# A minibinder against dynein axonemal light chain 1

Our target was dynein axonemal light chain 1 from Choreotrichia: MPGISLREAIRRWEAKSGISPQEATEVSLICQLPSPIEKLDNEINQFENCEKLSLSTNAILQIVPMQRLKNLKILSLARNNIKKIQNLEDVAATLEQLWLSYNLIERLDNLAPLQKLNTFYVSNNRIRSWDEVAKCSQLADLRSVLFLSNPVYSDPDKKANWPLVVKKIPHVESIDGAMVTAALRAEADALD

We began with this 64-residue, three-helix minibinder: MNEKLLEKLAKEIQKKAERIEEKAEKGIPIDEDGEELLKALIKLYEYGKEHGTKAVKEYFRRRR

Predicted structure:
Amino acid sequence: MPGISLREAIRRWEAKSGISPQEATEVSLICQLPSPIEKLDNEINQFENCEKLSLSTNAILQIVPMQRLKNLKILSLARNNIKKIQNLEDVAATLEQLWLSYNLIERLDNLAPLQKLNTFYVSNNRIRSWDEVAKCSQLADLRSVLFLSNPVYSDPDKKANWPLVVKKIPHVESIDGAMVTAALRAEADALD
Amino acid sequence: MNEKLLEKLAKEIQKKAERIEEKAEKGIPIDEDGEELLKALIKLYEYGKEHGTKAVKEYFRRRR
């Protein structure tokens, strides 16, 4: 099915909400039916006051620059067709949560600018290497992560993989919905 | 065209997508809900493949 344009999805959202895109602080363009969004473009910049933007459950292929979203704190792109983390530099000063679960991501590149990021959901992707997970250690404020259902979790019991996550991201406080306990940190410290 | 099946799928998809967003805002794991949503989307895709995407679009157009 051909995808709905972002412009048309925004028009539908404006008609339904009664809120001007330029004034909205929270925008949900999730699950456009019957034709999901496939391509983002410059129309995303209408949301210049947006603090939470959800584009989840579409068919989006690529993240595009968001030069005018100066207040963006929460960006959900979960359940799309994204292969590459890119083009987040313009929102790096404010972005606190990035939800990318259920995409096609293999590499955790381009995260370093996101220094305010405290929540990073990337479960159900194609991450195969602990070296990729280790890139998240660059994010000093990062506290909550989802990594389950990636190939890097070699043990089918998700808990068995958590000591390595703690070892690679020592400041993490929540993994896959569970609190990192002192016992888990001790287990991670024992790995060598 | 089976309008009952399309209506059921549309409701299921929308409800699951909303539930997932609520859980994500609270930091609750979304894996199981995500799998269920993908199953529902696959059913919609298979329906469109078998009966043509025009039939699917016409159903949603009538609901405005």

The site had two neighbouring parts. One was the target's loop from I30 to P36, close to its N-terminus and the helix bearing R12. The other was a face of strands and loops carrying K52, S54, S56, R79, W99 and Y102.

Every structure, and every gain, loss or tie you will meet, was computed rather than measured. Each candidate carried one mutation and was compared with the reference, the best design up to that point.

## Helices 1 and 3

We first evaluated A24L, in the binder's helix 1. This candidate was predicted to bind far more strongly than the starting design. Alanine had rested against the target's W99, whereas leucine reached A78 and Y102, and the binder's I30 gained a backbone hydrogen bond to Y102. The larger hydrophobic side chain probably filled space that alanine had left open. This became our reference.

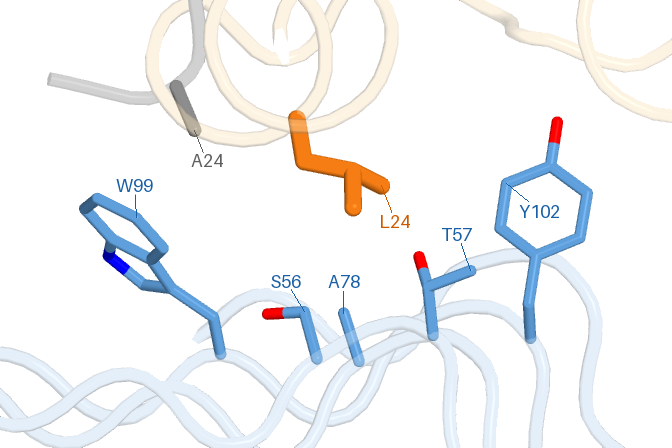
A24L near the target's A78, W99 and Y102, with the old side chain gray, the new one orange and target residues blue. The close-ups each come from a single predicted structure, whose polar contacts are dashed; only those that persist from model to model count as bonds in the text.

Where F60R was made, in helix 3, predicted affinity fell sharply. Phenylalanine had lain against the target's L33 and P34, with a backbone hydrogen bond to R12. Arginine found no lasting partner, and the binder's pose shifted. A charged group was presumably a poor replacement on that nonpolar patch.

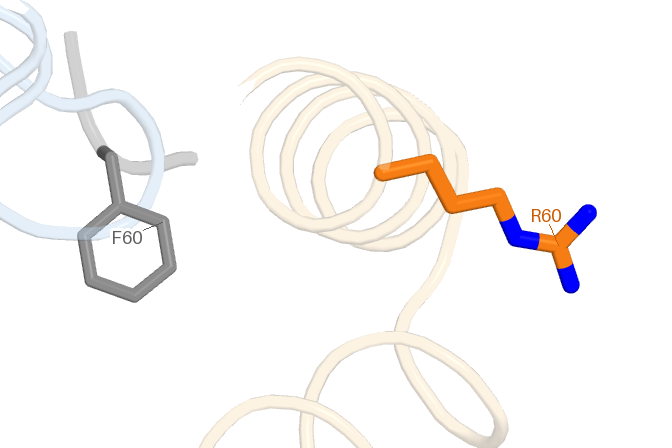
F60R, with the old binder laid onto the new pose and no target residue near enough to draw.

## Across the strand face and the L33 patch

With D31N in place, at the start of helix 2, the binder underperformed the reference in the prediction. Aspartate had hydrogen-bonded to the target's Y102. Asparagine bonded to Y102 through the backbone and also reached N124 and S149. The added bonds did not explain the loss, though the missing negative charge may have mattered.

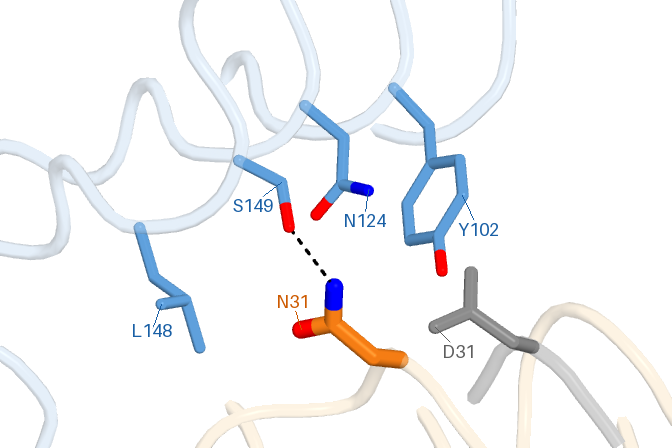
D31N beside the target's Y102, N124, L148 and S149.

E21F, in helix 1, greatly weakened predicted binding. Glutamate had leaned on the target's I30 and hydrogen-bonded to S54 and S56. With phenylalanine, the binder could not be placed reliably at all. We can only infer that the serines needed a polar partner, which a bulky ring could not supply.

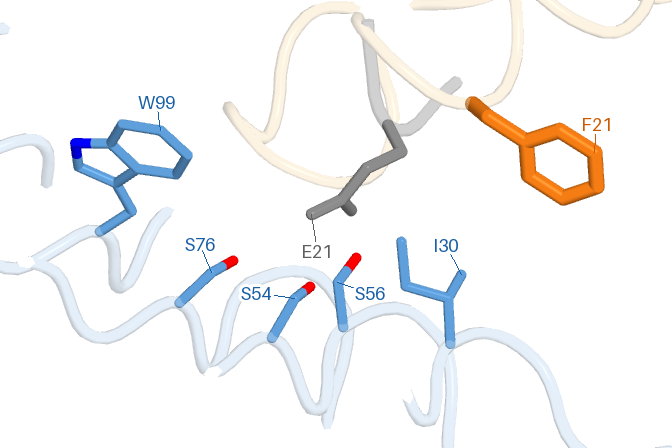
E21F with the target's I30, S54, S56, S76 and W99.

Next we evaluated P29D, in the loop after helix 1, and this candidate was expected to bind much more weakly. Proline had only grazed the target's Y102 and L148. Aspartate pressed against L148, while the binder's L24 moved from A78 and Y102 to W99. A negative charge beside a leucine may have been the problem.

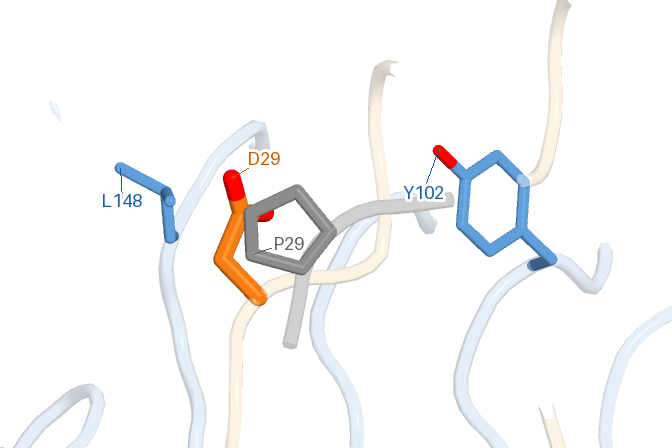
P29D next to the target's Y102 and L148.

Where I13V was made, in helix 1, computed affinity slipped. Both side chains touched the target's L33, but valine is a carbon smaller and probably covered it less well. Further along the helix, the binder's L24 again traded A78 and Y102 for W99.

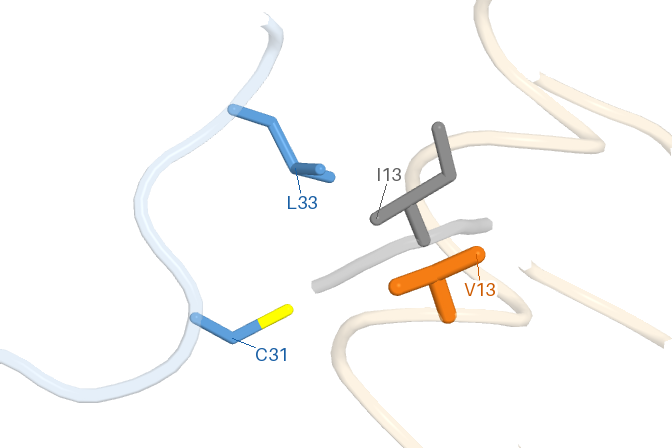
I13V near the target's C31 and L33.

## Around the target's Q32–P36 loop

With L41R in place, in helix 2, the binder was predicted to outperform the reference. Leucine had scarcely reached the target's L33. Arginine hydrogen-bonded to the backbone of Q32 and P34 and lay against P36. Exposed backbone carbonyls are natural partners for this long hydrogen-bond donor, which likely explains the gain. The reference now carried A24L and L41R.

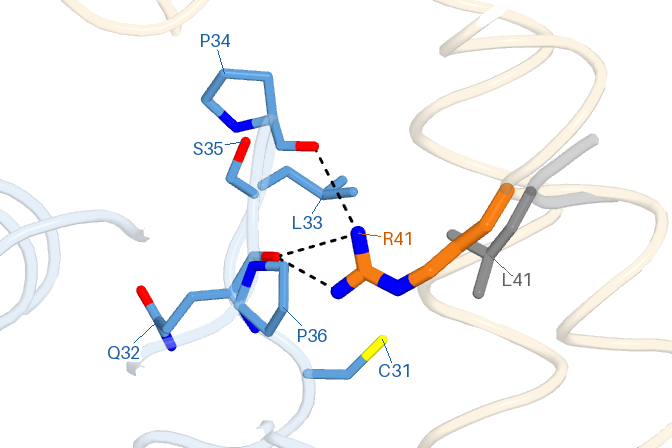
L41R along the target's loop from C31 to P36.

I13V, tried on this new background, weakened predicted binding again. Valine still met the target's L33, while the binder's L44 moved from P34 to L33. Seeing the loss on both backgrounds strengthened the case for the fuller side chain.

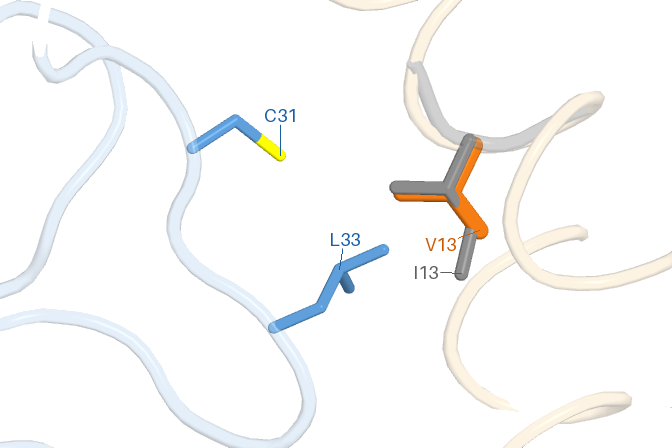
I13V on the L41R background, with the target's C31 and L33.

We then evaluated R41S, and the candidate was modelled as a weaker binder than the reference. Serine made no persistent contact, giving up arginine's hold on the target's Q32, P34 and P36. So polarity alone seemed insufficient, and the position apparently needed reach as well.

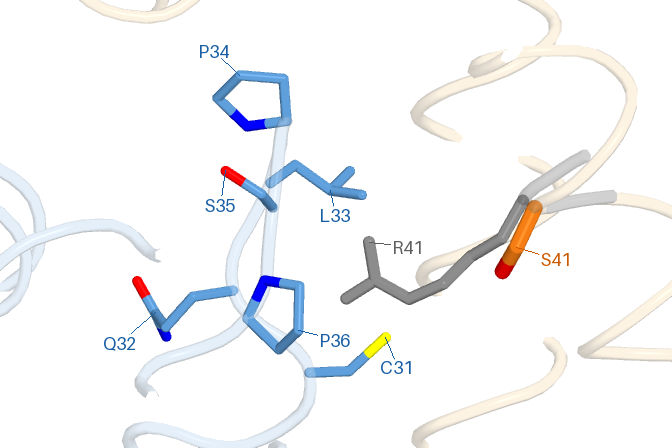
R41S with the target's Q32, P34, P36 and their neighbours.

## The Y102 side and helix 1

Where L24A restored the original residue, predicted affinity dropped. The packing against the target's A78 and Y102 disappeared, and alanine merely brushed Y121. Leucine evidently still contributed with R41 present.

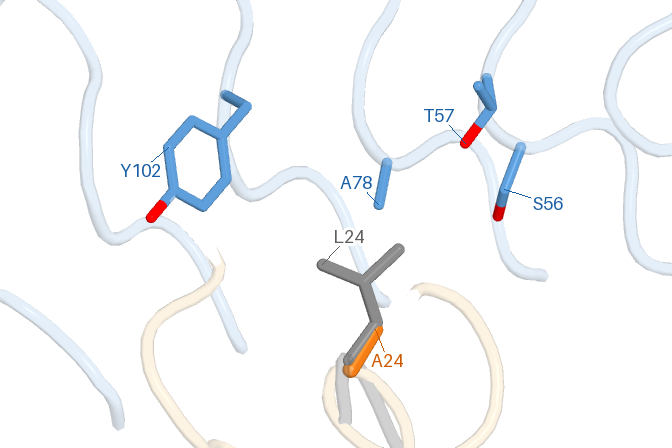
L24A near the target's S56, T57, A78 and Y102.

With I30F in place, in the binder's loop, the candidate fell short of the reference in the computation. Phenylalanine kept isoleucine's contacts with the target's R79 and Y102, but the backbone hydrogen bond to Y102 went, as did the packing of the binder's L24 on that tyrosine. The ring may have crowded this corner.

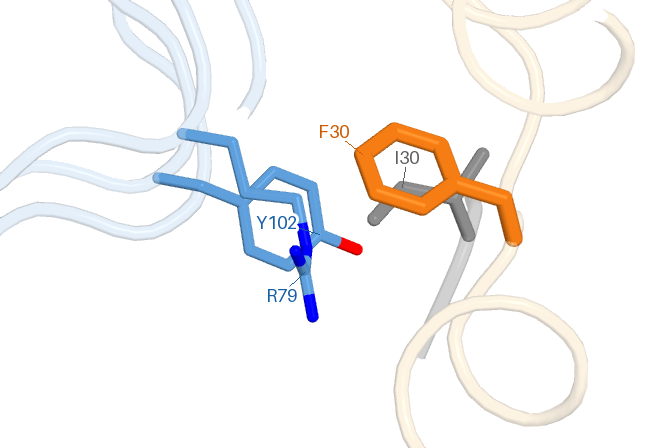
The binder's I30F beside the target's R79 and Y102.

A17Q, in helix 1, weakened predicted binding severely. Alanine had sat against the target's C31. Glutamine added contacts with the target's I30 and T57, including a hydrogen bond to T57, but the binder's tail lost its bond to the backbone of A15. My reading is that the longer side chain was a wedge in a tight spot.

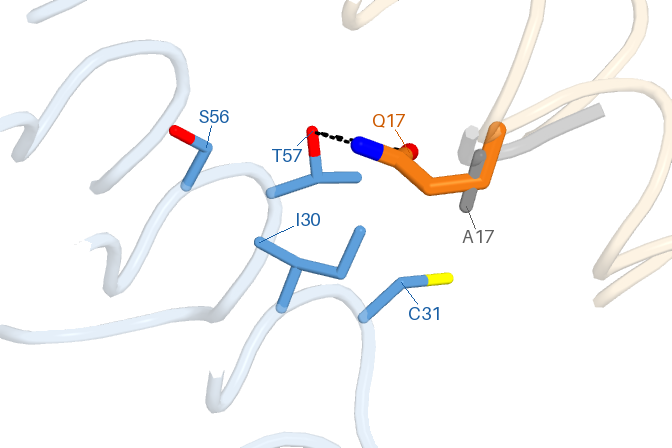
A17Q among the target's I30, C31, S56 and T57.

## The L33 and P34 patch

We evaluated A10T, early in helix 1, and this candidate was predicted to bind more weakly. Threonine, like alanine, hardly met the target's L33, while the binder's F60 and R61 lost backbone hydrogen bonds to R12 and R11. The local contacts offered no clear cause.

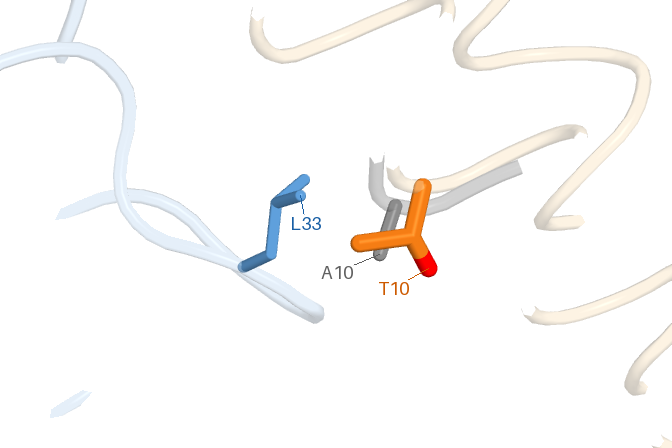
A10T near the target's L33.

Where F60L was made, computed affinity fell steeply. Leucine kept the target's P34 but lost L33 and the backbone bond to R12, and the binder's T53 left M1. Taken with F60R, this suggested that the patch needed phenylalanine's broad ring, and that being hydrophobic was not enough.

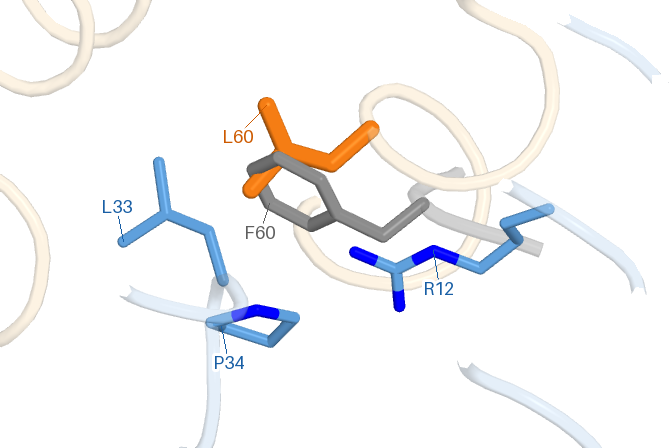
F60L with the target's R12, L33 and P34.

With A10Y in place, the binder was expected to underperform the reference. Tyrosine did settle against the target's L33, which alanine had only skimmed, yet that brought no benefit. Both replacements here were larger and less helix-friendly than alanine, which may be why both lost.

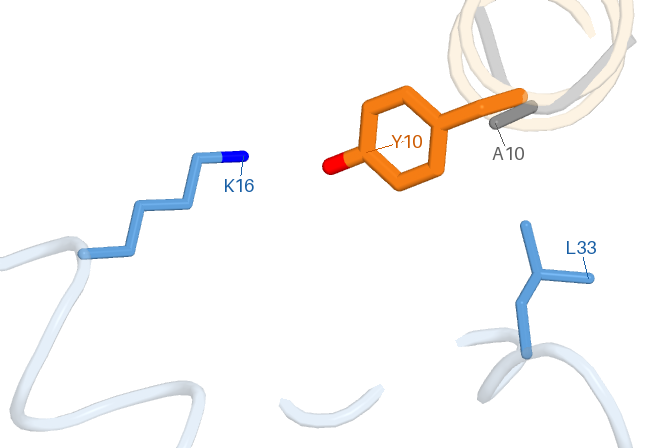
A10Y near the target's K16 and L33.

## The binder's loop and the target's N-terminus

I30V, in the binder's loop, improved predicted binding. Valine gave up the target's R79 but kept both the packing and the backbone hydrogen bond at Y102. Meanwhile the binder's I20 picked up R79, and D31 gained a backbone bond to Y102. Alongside I30F, this suggested that a smaller residue let the loop seat better. I30V joined the reference.

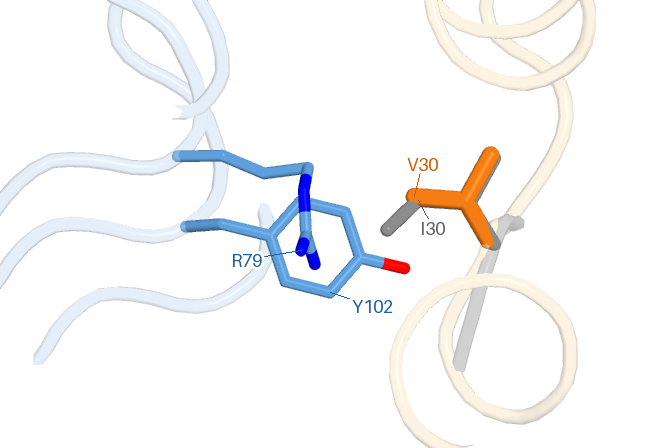
The binder's I30V beside the target's R79 and Y102.

We evaluated P29Q, and the candidate was predicted to bind about as strongly as the reference. Where proline had made only glancing contact, glutamine hydrogen-bonded to the target's N124 and rested on L148. Proline therefore seemed dispensable, pointing to aspartate itself as the earlier trouble. We kept the reference.

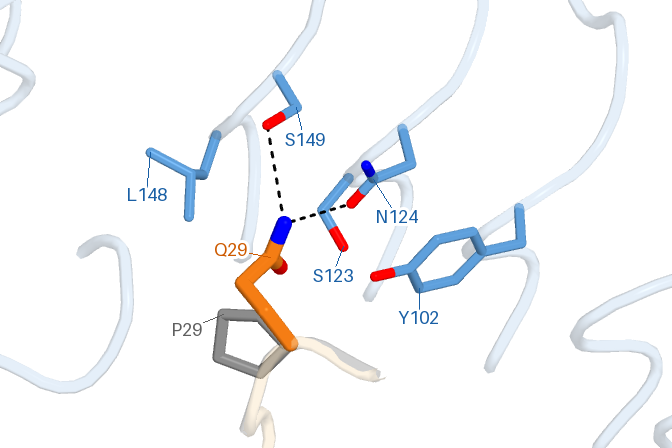
P29Q with the target's Y102, N124, L148 and S149.

Where K57F was made, in helix 3, modelled affinity was roughly preserved. Lysine had touched the target's M1, and phenylalanine extended this to P2 and P34. The wider contact brought no clear gain, perhaps because a chain end makes a loose partner. The reference stayed unchanged.

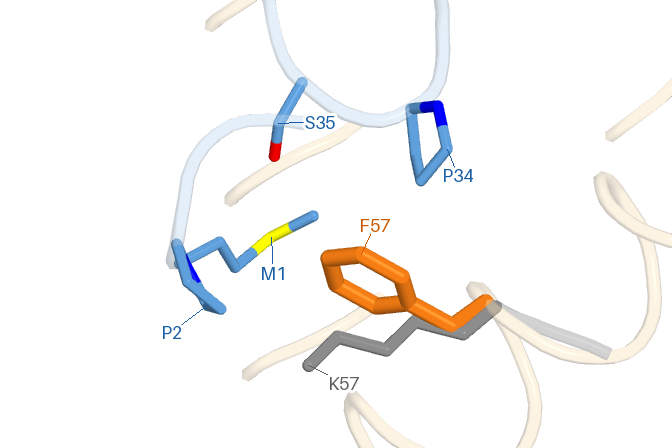
K57F near the target's M1, P2, P34 and S35.

## What this target wants

The best design carried A24L, L41R and I30V, and was predicted to bind far better than the start, with a confidently modelled interface: MNEKLLEKLAKEIQKKAERIEEKLEKGIPVDEDGEELLKARIKLYEYGKEHGTKAVKEYFRRRR

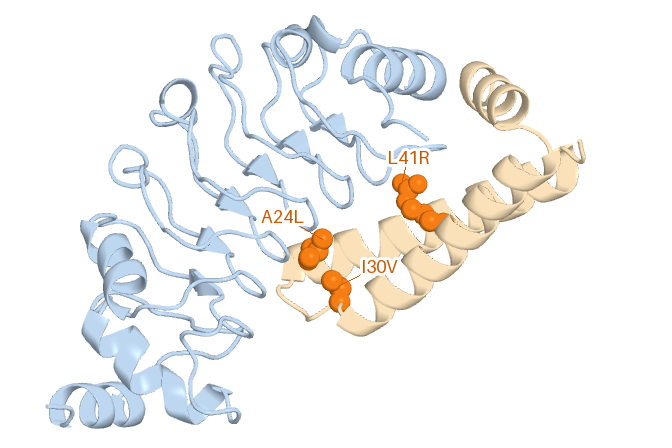
The final complex, with the target pale blue, the binder pale orange and side chains that differ from the start as orange spheres.

On the target's L33 and P34, the predictions favored well-fitted hydrophobic residues: phenylalanine at binder position 60 and isoleucine at 13. Beside them, they favored arginine at 41, long enough to bond to the loop's backbone.

Around the target's Y102, they favored leucine at binder position 24, a compact valine at 30 and aspartate at 31, with glutamate at 21 meeting the target's S54 and S56. Binder positions 29 and 57 tolerated some change.

They argued against enlarging the binder's alanines at 10 and 17, placing phenylalanine at 21 or 30, putting aspartate at 29, and shrinking the side chains at 13, 24, 41 or 60. Several candidates gained contacts without gaining predicted affinity, so judge a side chain by its fit and by what it does to its neighbours.